An aspartate in a surface loop is the most distinctive residue of this site on replication factor A protein 3 from Scheffersomyces: the starting nanobody, a 113-residue VHH, met it with a tyrosine and two arginines. All the structures and effects described here came from computational models, and none was checked in the lab.

Target sequence: MNAMSIRVDATRLQQFQGKVVRVMGRCELFNTNDMRGKLESNGPIPIKSPSQILEAGKNYEIIGRIGSGDDLTVQVYTMTELSDDFNLEVAKKLVDFVHKVPELFYTT

Starting nanobody: DVQLQASGGGSVQAGGSLRLSCVASQNVADFAGEGWYRQVPGSQRERVALITAGRIIYAGSVEGRFTISRDNAKNSIYLQMNNLKPEDSAVYYCRAMHLYSYWGQGTQVTVSS

In silico complex, binder last:
């Protein structure tokens, strides 16, 4: 297992289906009845978080697995709350950058 | 809690065109993905076209002939099907990916040679 999970946003969910990924985004909604929600990360990302509640309006970095079989839902494994001042545009640019030079970030 | 209504199916001769429509009960801009799938009796439902935030994907058998699109103002997803072939005959289902995947009830497309 690599020490670093691949950083993605909504535009890369399908490309990395089935993989464990790292996402930074803003929680737009979270339903505590079924532990499902939606992050905004350069587009909408559906999430399920069986053991951890996210709060709408808060920023998070999550590690999770993208579903398979055209299921784009990310199952959250871990999460860290980010500052309310965290700049999601910087997060978008980081994702774009690491995928232009993947050998620098994801080669072991 | 998302309802999808598919329409626009029918019978057409090979080489013809049809446009399928799918109206959603919610704003389609909120969906992580939207797509069209098709199924013949006895087979698995197969993906025909899918829109995600970063990509549009077509099944190889329809690429160049089918075009998926959406109209956020009308909460609608479309499939324009040109140069139809008999093997395109199936029930077509629209799909929206929100908190869950939601499916329309399907619309029949029949292409005669």
């Amino acid at each position: 297992m690599n020490a670093m999970s691949i950083r993605v946003d909504a535009t890369r969910l399908q490309q990395f289906q089935g993989k464990v990924v790292r996402v930074m985004g803003r929680c737009e909604l979270f339903n505590t009845n079924d532990m499902r929600g939606k992050l905004e990360s350069n587009g909408p990302i559906p999430i399920k978080s069986p053991s951890q509640i996210l709060e709408a309006g808060k920023n998070y970095e999550i590690i999770g697995r993208i579903g398979s079989g055209d299921d784009l839902t990310v199952q959250v494994y871990t999460m860290t709350e980010l500052s309310d001042d965290f700049n999601l545009e910087v997060a978008k640019k980081l994702v774009d950058f690491v995928h232009k030079v993947p050998e620098l970030f994801y080669t072991t | 809690d998302v309802q999808l209504q598919a329409s626009g199916g029918g019978s057409v001769q090979a080489g013809g065109s049809l446009r399928l429509s799918c109206v959603a009960s919610q704003n389609v801009a909120d969906f992580a993905g939207e797509g069209w799938y098709r199924q013949v009796p006895g087979s698995q439902r197969e993906r025909v076209a899918l829109i995600t935030a970063g990509r549009i994907i077509y099944a190889g058998s329809v690429e160049g002939r089918f075009t998926i699109s959406r109209d956020n103002a009308k909460n609608s997803i479309y499939l324009q099907m040109n140069n139809l072939k008999p093997e395109d005959s199936a029930v077509y289902y629209c799909r929206a990916m929100h908190l869950y995947s939601y499916w329309g009830q399907g619309t029949q497309v029949t292409v005669s040679s």

Numbering is sequential along each chain, with no antibody scheme. That aspartate, the target's Asp70, was held by framework Tyr37 and Arg47 and CDR3 Arg95. CDR2 lay against the target's Ala10, Thr11, Gln14 and Leu72, while CDR1 and CDR3 covered the strands bearing Leu29, Arg36, Gly37, Lys38 and Pro46. Each step edited the parent sequence, the best nanobody up to that point, and was compared with it.

The first step, G54V in CDR2, was predicted to be severely damaging. Gly54 had only grazed the target's Thr11, yet with valine there was no reliable binding pose. The loop probably needed either the space or the backbone angles that glycine allows.

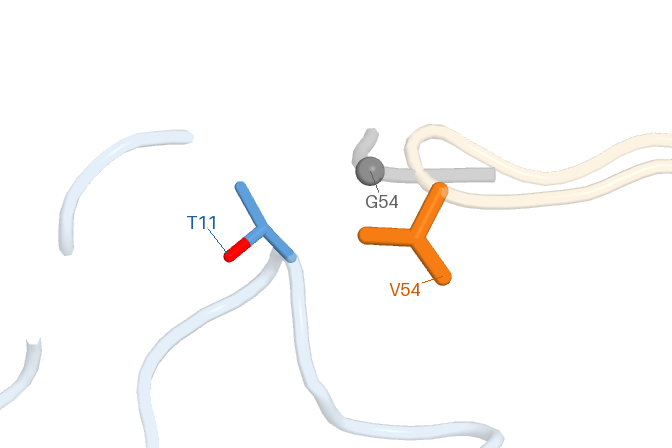
G54V beside the target's Thr11, with the old side chain gray, the new one orange and target residues blue. Only one of the repeated predictions is pictured each time, with dashes for its possible hydrogen bonds; the discussion ignores those that don't recur across predictions.

With H98Y in CDR3, the modelled interaction got stronger. His98 had merely brushed the target's Lys38 and Pro46, whereas tyrosine packed against Lys38. The larger ring plausibly made better use of the lysine's long aliphatic stem. This became the parent sequence.

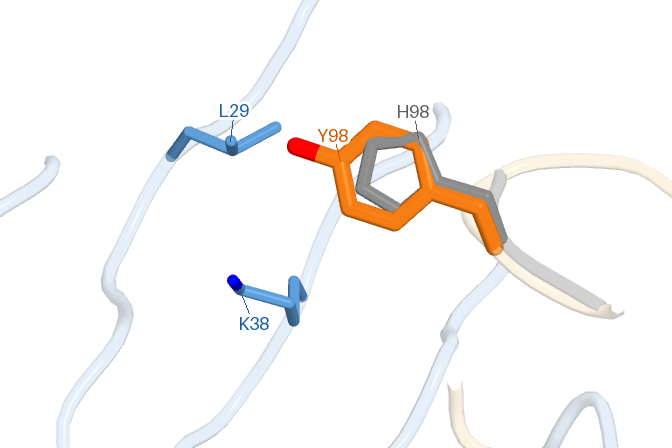
H98Y with the target's Leu29 and Lys38.

A29R in CDR1 was predicted to be tolerated, with no real gain. Alanine and arginine both made only glancing contact with the target's Pro44, so the new charge apparently found no partner. Ala29 stayed.

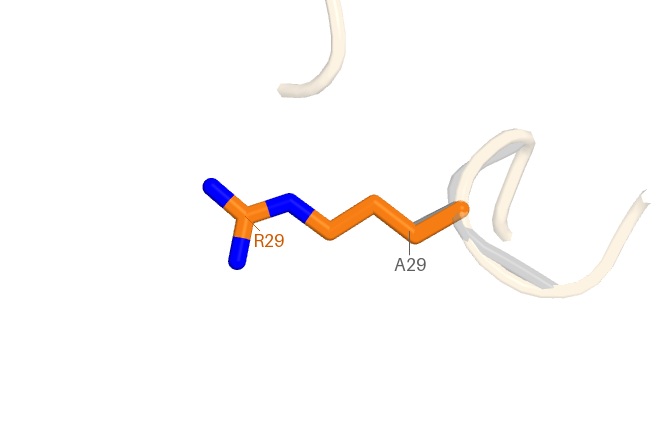
A29R, with no target residue near enough to draw.

The G54L variant was predicted to bind far worse. Glycine's light contact with the target's Thr11 gave way to no credible pose at all. Leucine branches further from the backbone than valine, so the trouble seemed to go beyond β-branching.

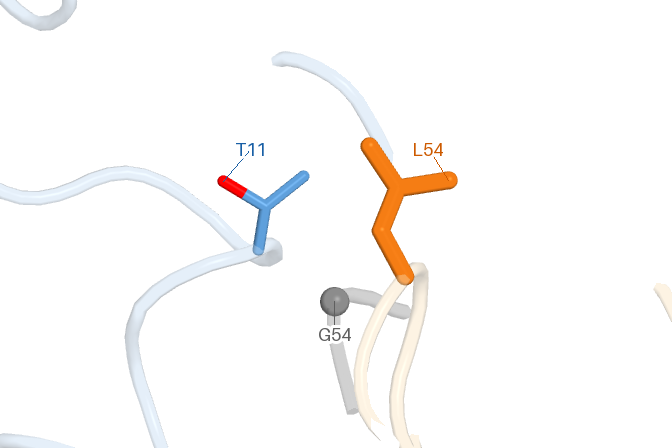
G54L next to the target's Thr11.

G54A/I57S, both in CDR2, weakened the modelled interaction. Ala54 skimmed the target's Thr11 and Gln14, and Ser57 gave up isoleucine's packing on Gln14. The binder's Thr52 gained a hydrogen bond to Gln14, but Arg55 lost its own, and Arg47 stopped packing on the target's Asp70. Alanine at least allowed a pose, though its cost could not be separated from serine's.

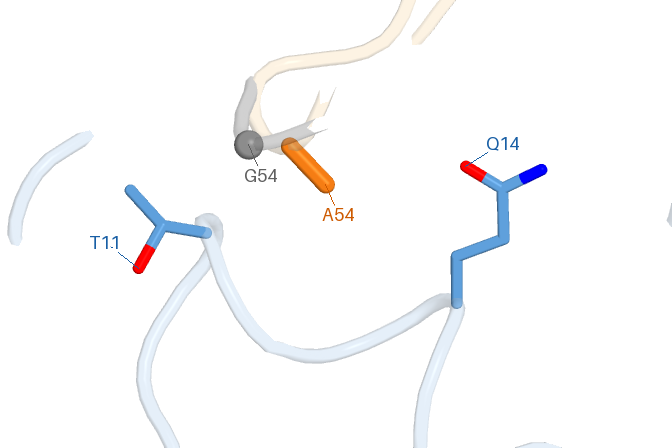
G54A with the target's Thr11 and Gln14.

A53D/L99Q was predicted to be very damaging, and no convincing complex formed. In CDR2, Ala53 had packed on the target's Ala10 and Thr11. In CDR3, Leu99 had packed on the target's Leu29 and Gly37 while its backbone hydrogen-bonded to Arg36. Both edits put polar groups into largely nonpolar contacts, and either could have been responsible.

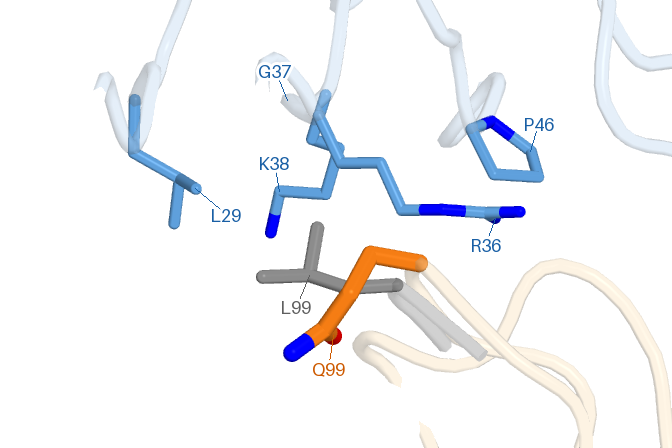
L99Q overlaid on the parent pose, with the target's Leu29, Arg36, Gly37, Lys38 and Pro46.

Predicted binding also fell sharply with F31S/T52L/L99Q, which left the pose uncertain. CDR1 Phe31 had scarcely reached the target's Pro44, while Thr52 had packed on its Gln14 and Leu72. Glutamine at binder position 99 was again a suspect, but so were the lost aromatic ring and the bulkier leucine.

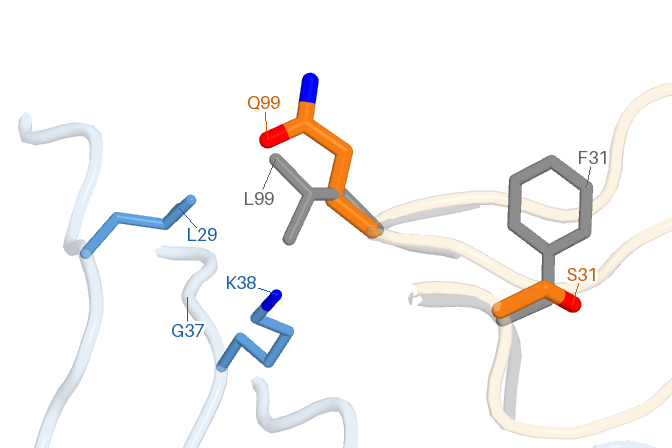
L99Q and F31S overlaid on the parent pose, with the target's Leu29, Gly37 and Lys38.

R95G/Y100S in CDR3 made the modelled interaction much weaker, with no dependable pose. Arg95 had packed on the target's Asp70, and Tyr100 had hydrogen-bonded to its Asp34 and rested on Arg36. Such short replacements were unlikely to reach those partners, so two anchors probably went at once.

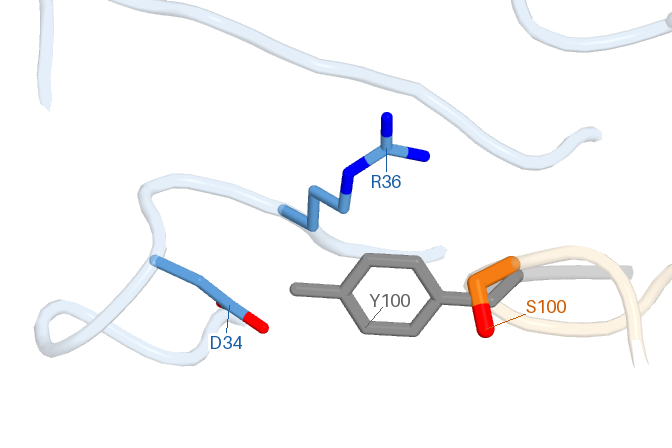
Y100S overlaid on the parent pose, with the target's Asp34 and Arg36.

F31W/L99F/Y100H was predicted to bind far worse and could not be placed reliably. Phenylalanine kept position 99 hydrophobic but may have crowded the target's Leu29 and Gly37, while histidine may have fallen short of Asp34. The bigger ring at binder position 31 was another possible cause.

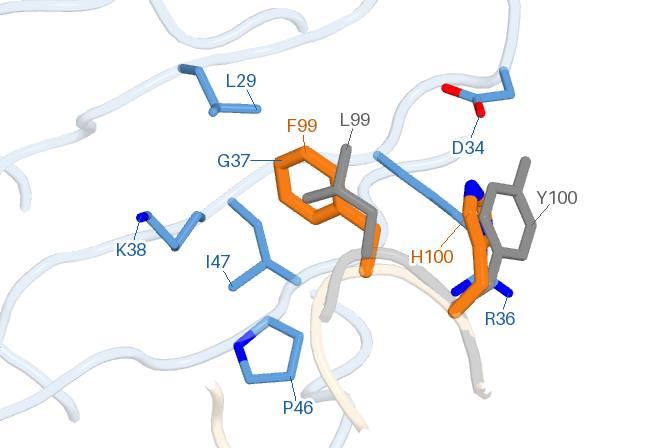
L99F and Y100H overlaid on the parent pose, with target residues including Leu29, Asp34, Arg36 and Gly37.

For F31V/A53S, the prediction was a large loss of binding, with no settled pose. Serine added a hydroxyl where Ala53 had packed on the target's Ala10 and Thr11. Phe31's faint contact with the target's Pro44 explained little, although its ring may have supported CDR1 itself.

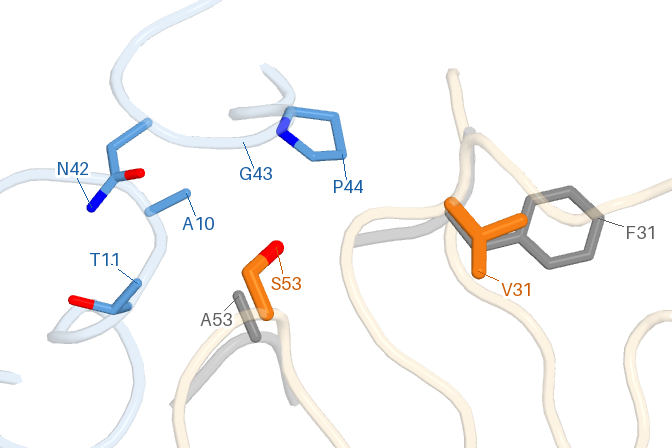
A53S and F31V with the target's Ala10, Thr11, Asn42, Gly43 and Pro44.

T52V/A53V in CDR2 was predicted to be advantageous and became the parent sequence. The partners stayed the same: Val52 packed on the target's Gln14 and Leu72, and Val53 on Ala10 and Thr11. One edit swapped a hydroxyl for a methyl and the other added two carbons, so a snugger, more hydrophobic fit was a reasonable explanation for the pair.

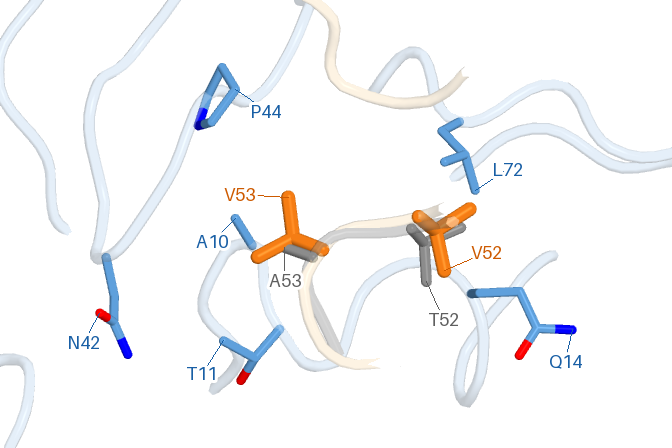
A53V and T52V with target residues including Ala10, Thr11, Gln14 and Leu72.

D30S/R55K left predicted binding about the same and was not kept. In CDR1, serine lost Asp30's salt bridge to the target's Lys38, while in CDR2 lysine preserved the hydrogen bond to Gln14. The binder's Tyr98, whose contact had loosened in the parent sequence, packed on Lys38 again and perhaps compensated.

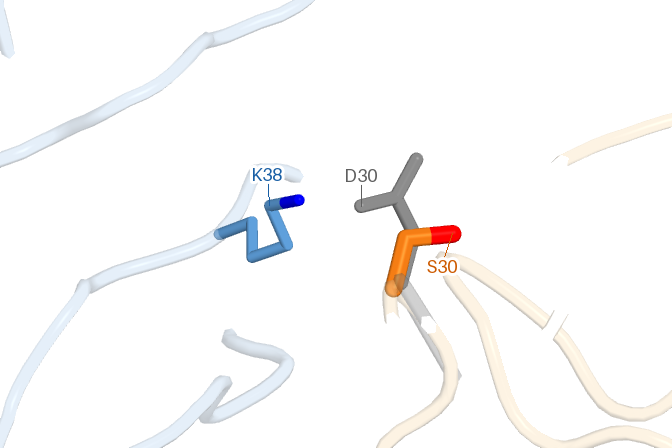
D30S and the target's Lys38.

The modelled interaction became far weaker with Y98I/L99N, which yielded no trustworthy pose. Tyr98 had been lying lightly against the target's Leu29, Lys38 and Pro46, with Leu99 packed on Leu29 and Gly37. Losing a ring and a nonpolar contact side by side may have unseated CDR3 from the strands.

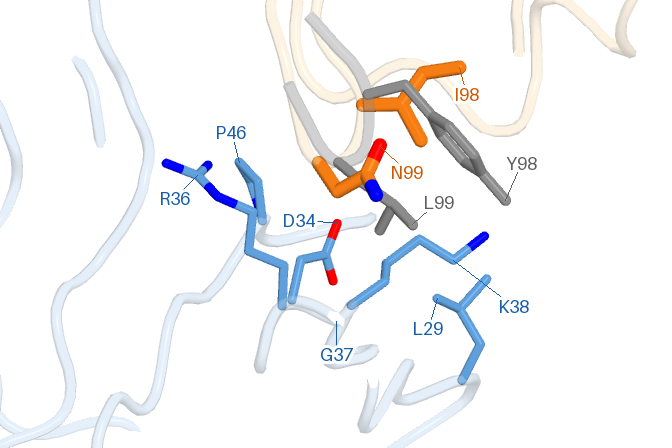
L99N and Y98I with target residues including Leu29, Gly37, Lys38 and Pro46.

F31W/L50T/R55K was predicted to be heavily damaging, with no clear pose. Lys55 had already proved able to bond to the target's Gln14, which pointed toward the other edits. However, Phe31 and CDR2 Leu50 had only grazed the target's Pro44 and Asp70, respectively, so their contacts did not account for the loss.

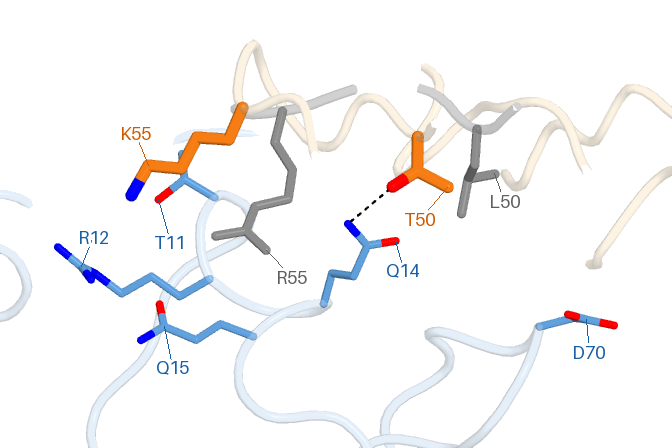
R55K and L50T with target residues including Gln14 and Asp70.

F31W/A32R/M97R was likewise predicted to bind much worse and gave no reliable complex. CDR1 Ala32 had packed on the target's Pro46, and CDR3 Met97 on its Asp70 and Leu72. Arginine might look attractive near an aspartate, but two long, charged side chains may not have fitted these packing positions. Trp31 again clouded the attribution.

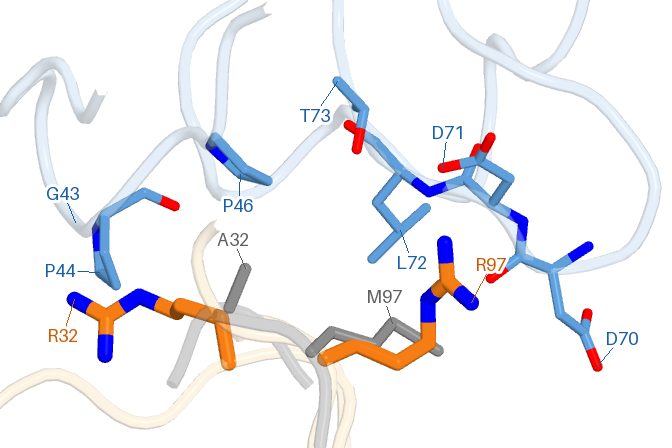
M97R and A32R overlaid on the parent pose, with target residues including Pro46, Asp70 and Leu72.

E34M/L99T/S101I was predicted to bind better and was carried forward. Thr99 kept the backbone hydrogen bond to the target's Arg36 and the packing on Gly37, but gave up Leu29. CDR3 Ile101 just reached the target's Asp71, which serine had not, and CDR1 position 34 made no steady contact before or after. The binder's Met97 and Tyr98 gained packing on Asp71 and Lys38, respectively. CDR3 may have settled more closely, though no single edit could be credited.

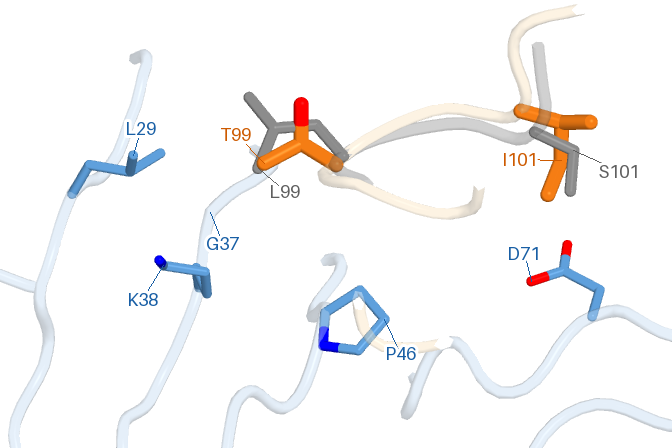
L99T and S101I with the target's Leu29, Gly37, Lys38, Pro46 and Asp71.

D30I/V53L/R55T cut predicted binding steeply and left no convincing pose. It removed the side chains that formed the salt bridge to the target's Lys38 and the hydrogen bond to Gln14. Leucine may also have overfilled the spot where Val53 now packed on the target's Ala10, Thr11 and Pro44.

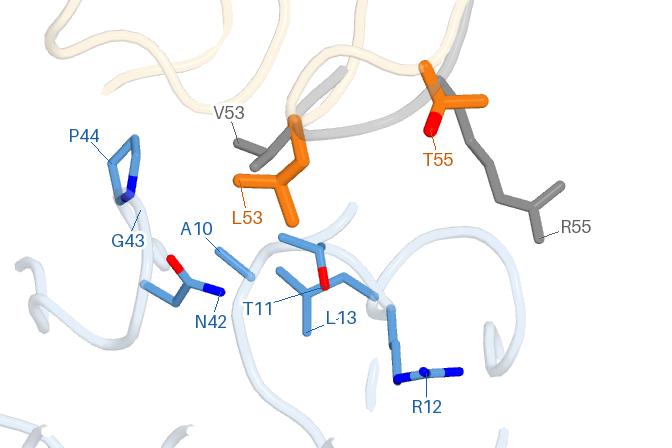
V53L and R55T overlaid on the parent pose, with target residues including Ala10, Thr11 and Pro44.

With V53I/Y98N, the modelled interaction was far weaker and the pose unresolved. Isoleucine added a carbon to the contact with the target's Ala10, Thr11 and Pro44, and asparagine removed the ring that lay on Lys38. Crowding, lost packing or both could have been the cause.

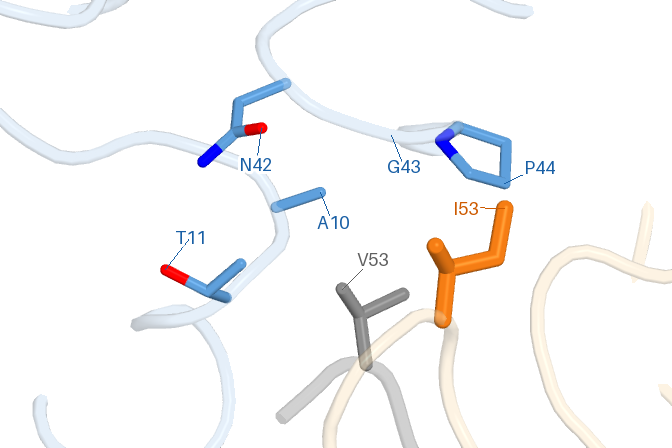
V53I with the target's Ala10, Thr11, Asn42, Gly43 and Pro44.

F31Y was predicted to bind worse. Both rings only brushed the target's Pro44, and the binder's Tyr98 even gained packing on the target's Leu29, so the contacts offered no explanation. Phe31 stayed.

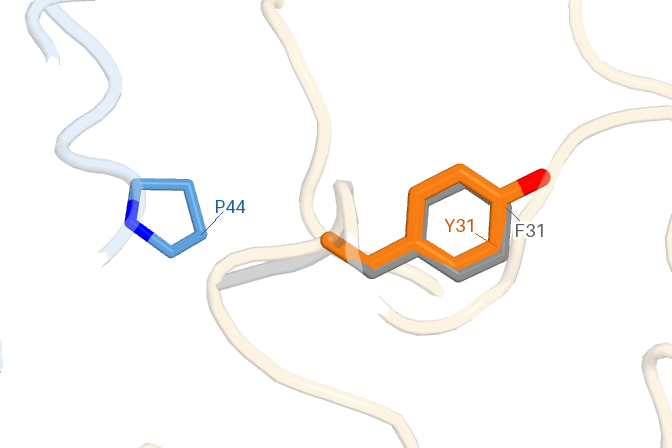
F31Y near the target's Pro44.

The best design overall carried H98Y, T52V/A53V and E34M/L99T/S101I. It was predicted to bind far better than the starting nanobody, with a confidently modelled interface.

Final sequence: DVQLQASGGGSVQAGGSLRLSCVASQNVADFAGMGWYRQVPGSQRERVALIVVGRIIYAGSVEGRFTISRDNAKNSIYLQMNNLKPEDSAVYYCRAMYTYIYWGQGTQVTVSS

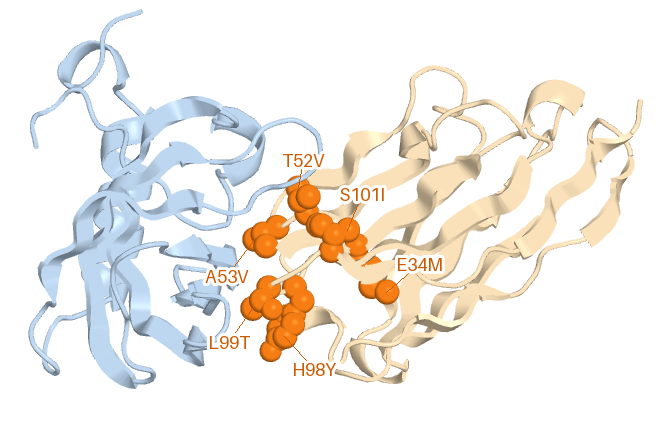
The final complex, with the target pale blue, the binder pale orange and side chains that differ from the start as orange spheres.

For this target, the predictions favored keeping the polar anchors: binder Tyr37, Arg47 and Arg95 around the target's Asp70, Tyr100 on its Asp34 and Arg36, and a long hydrogen-bond donor at binder position 55 for Gln14, with Ile57 alongside. The salt bridge from binder Asp30 to Lys38 looked more dispensable.

Between those anchors, the models preferred closely sized packing residues: valines at binder positions 52 and 53 against the target's Gln14, Leu72, Ala10 and Thr11, Ala32 on Pro46, Met97 by Leu72, and tyrosine at 98 on Lys38. At binder position 99, leucine or threonine maintained the backbone bond to Arg36.

The clearest things to avoid were bulk at binder Gly54 and replacement of Phe31, although both hardly touched the target. On weaker evidence from combined edits, the predictions also disfavored polar or larger-than-valine residues at binder position 53, amides or phenylalanine at 99, arginines at 32 and 97, and loss of the ring at 98.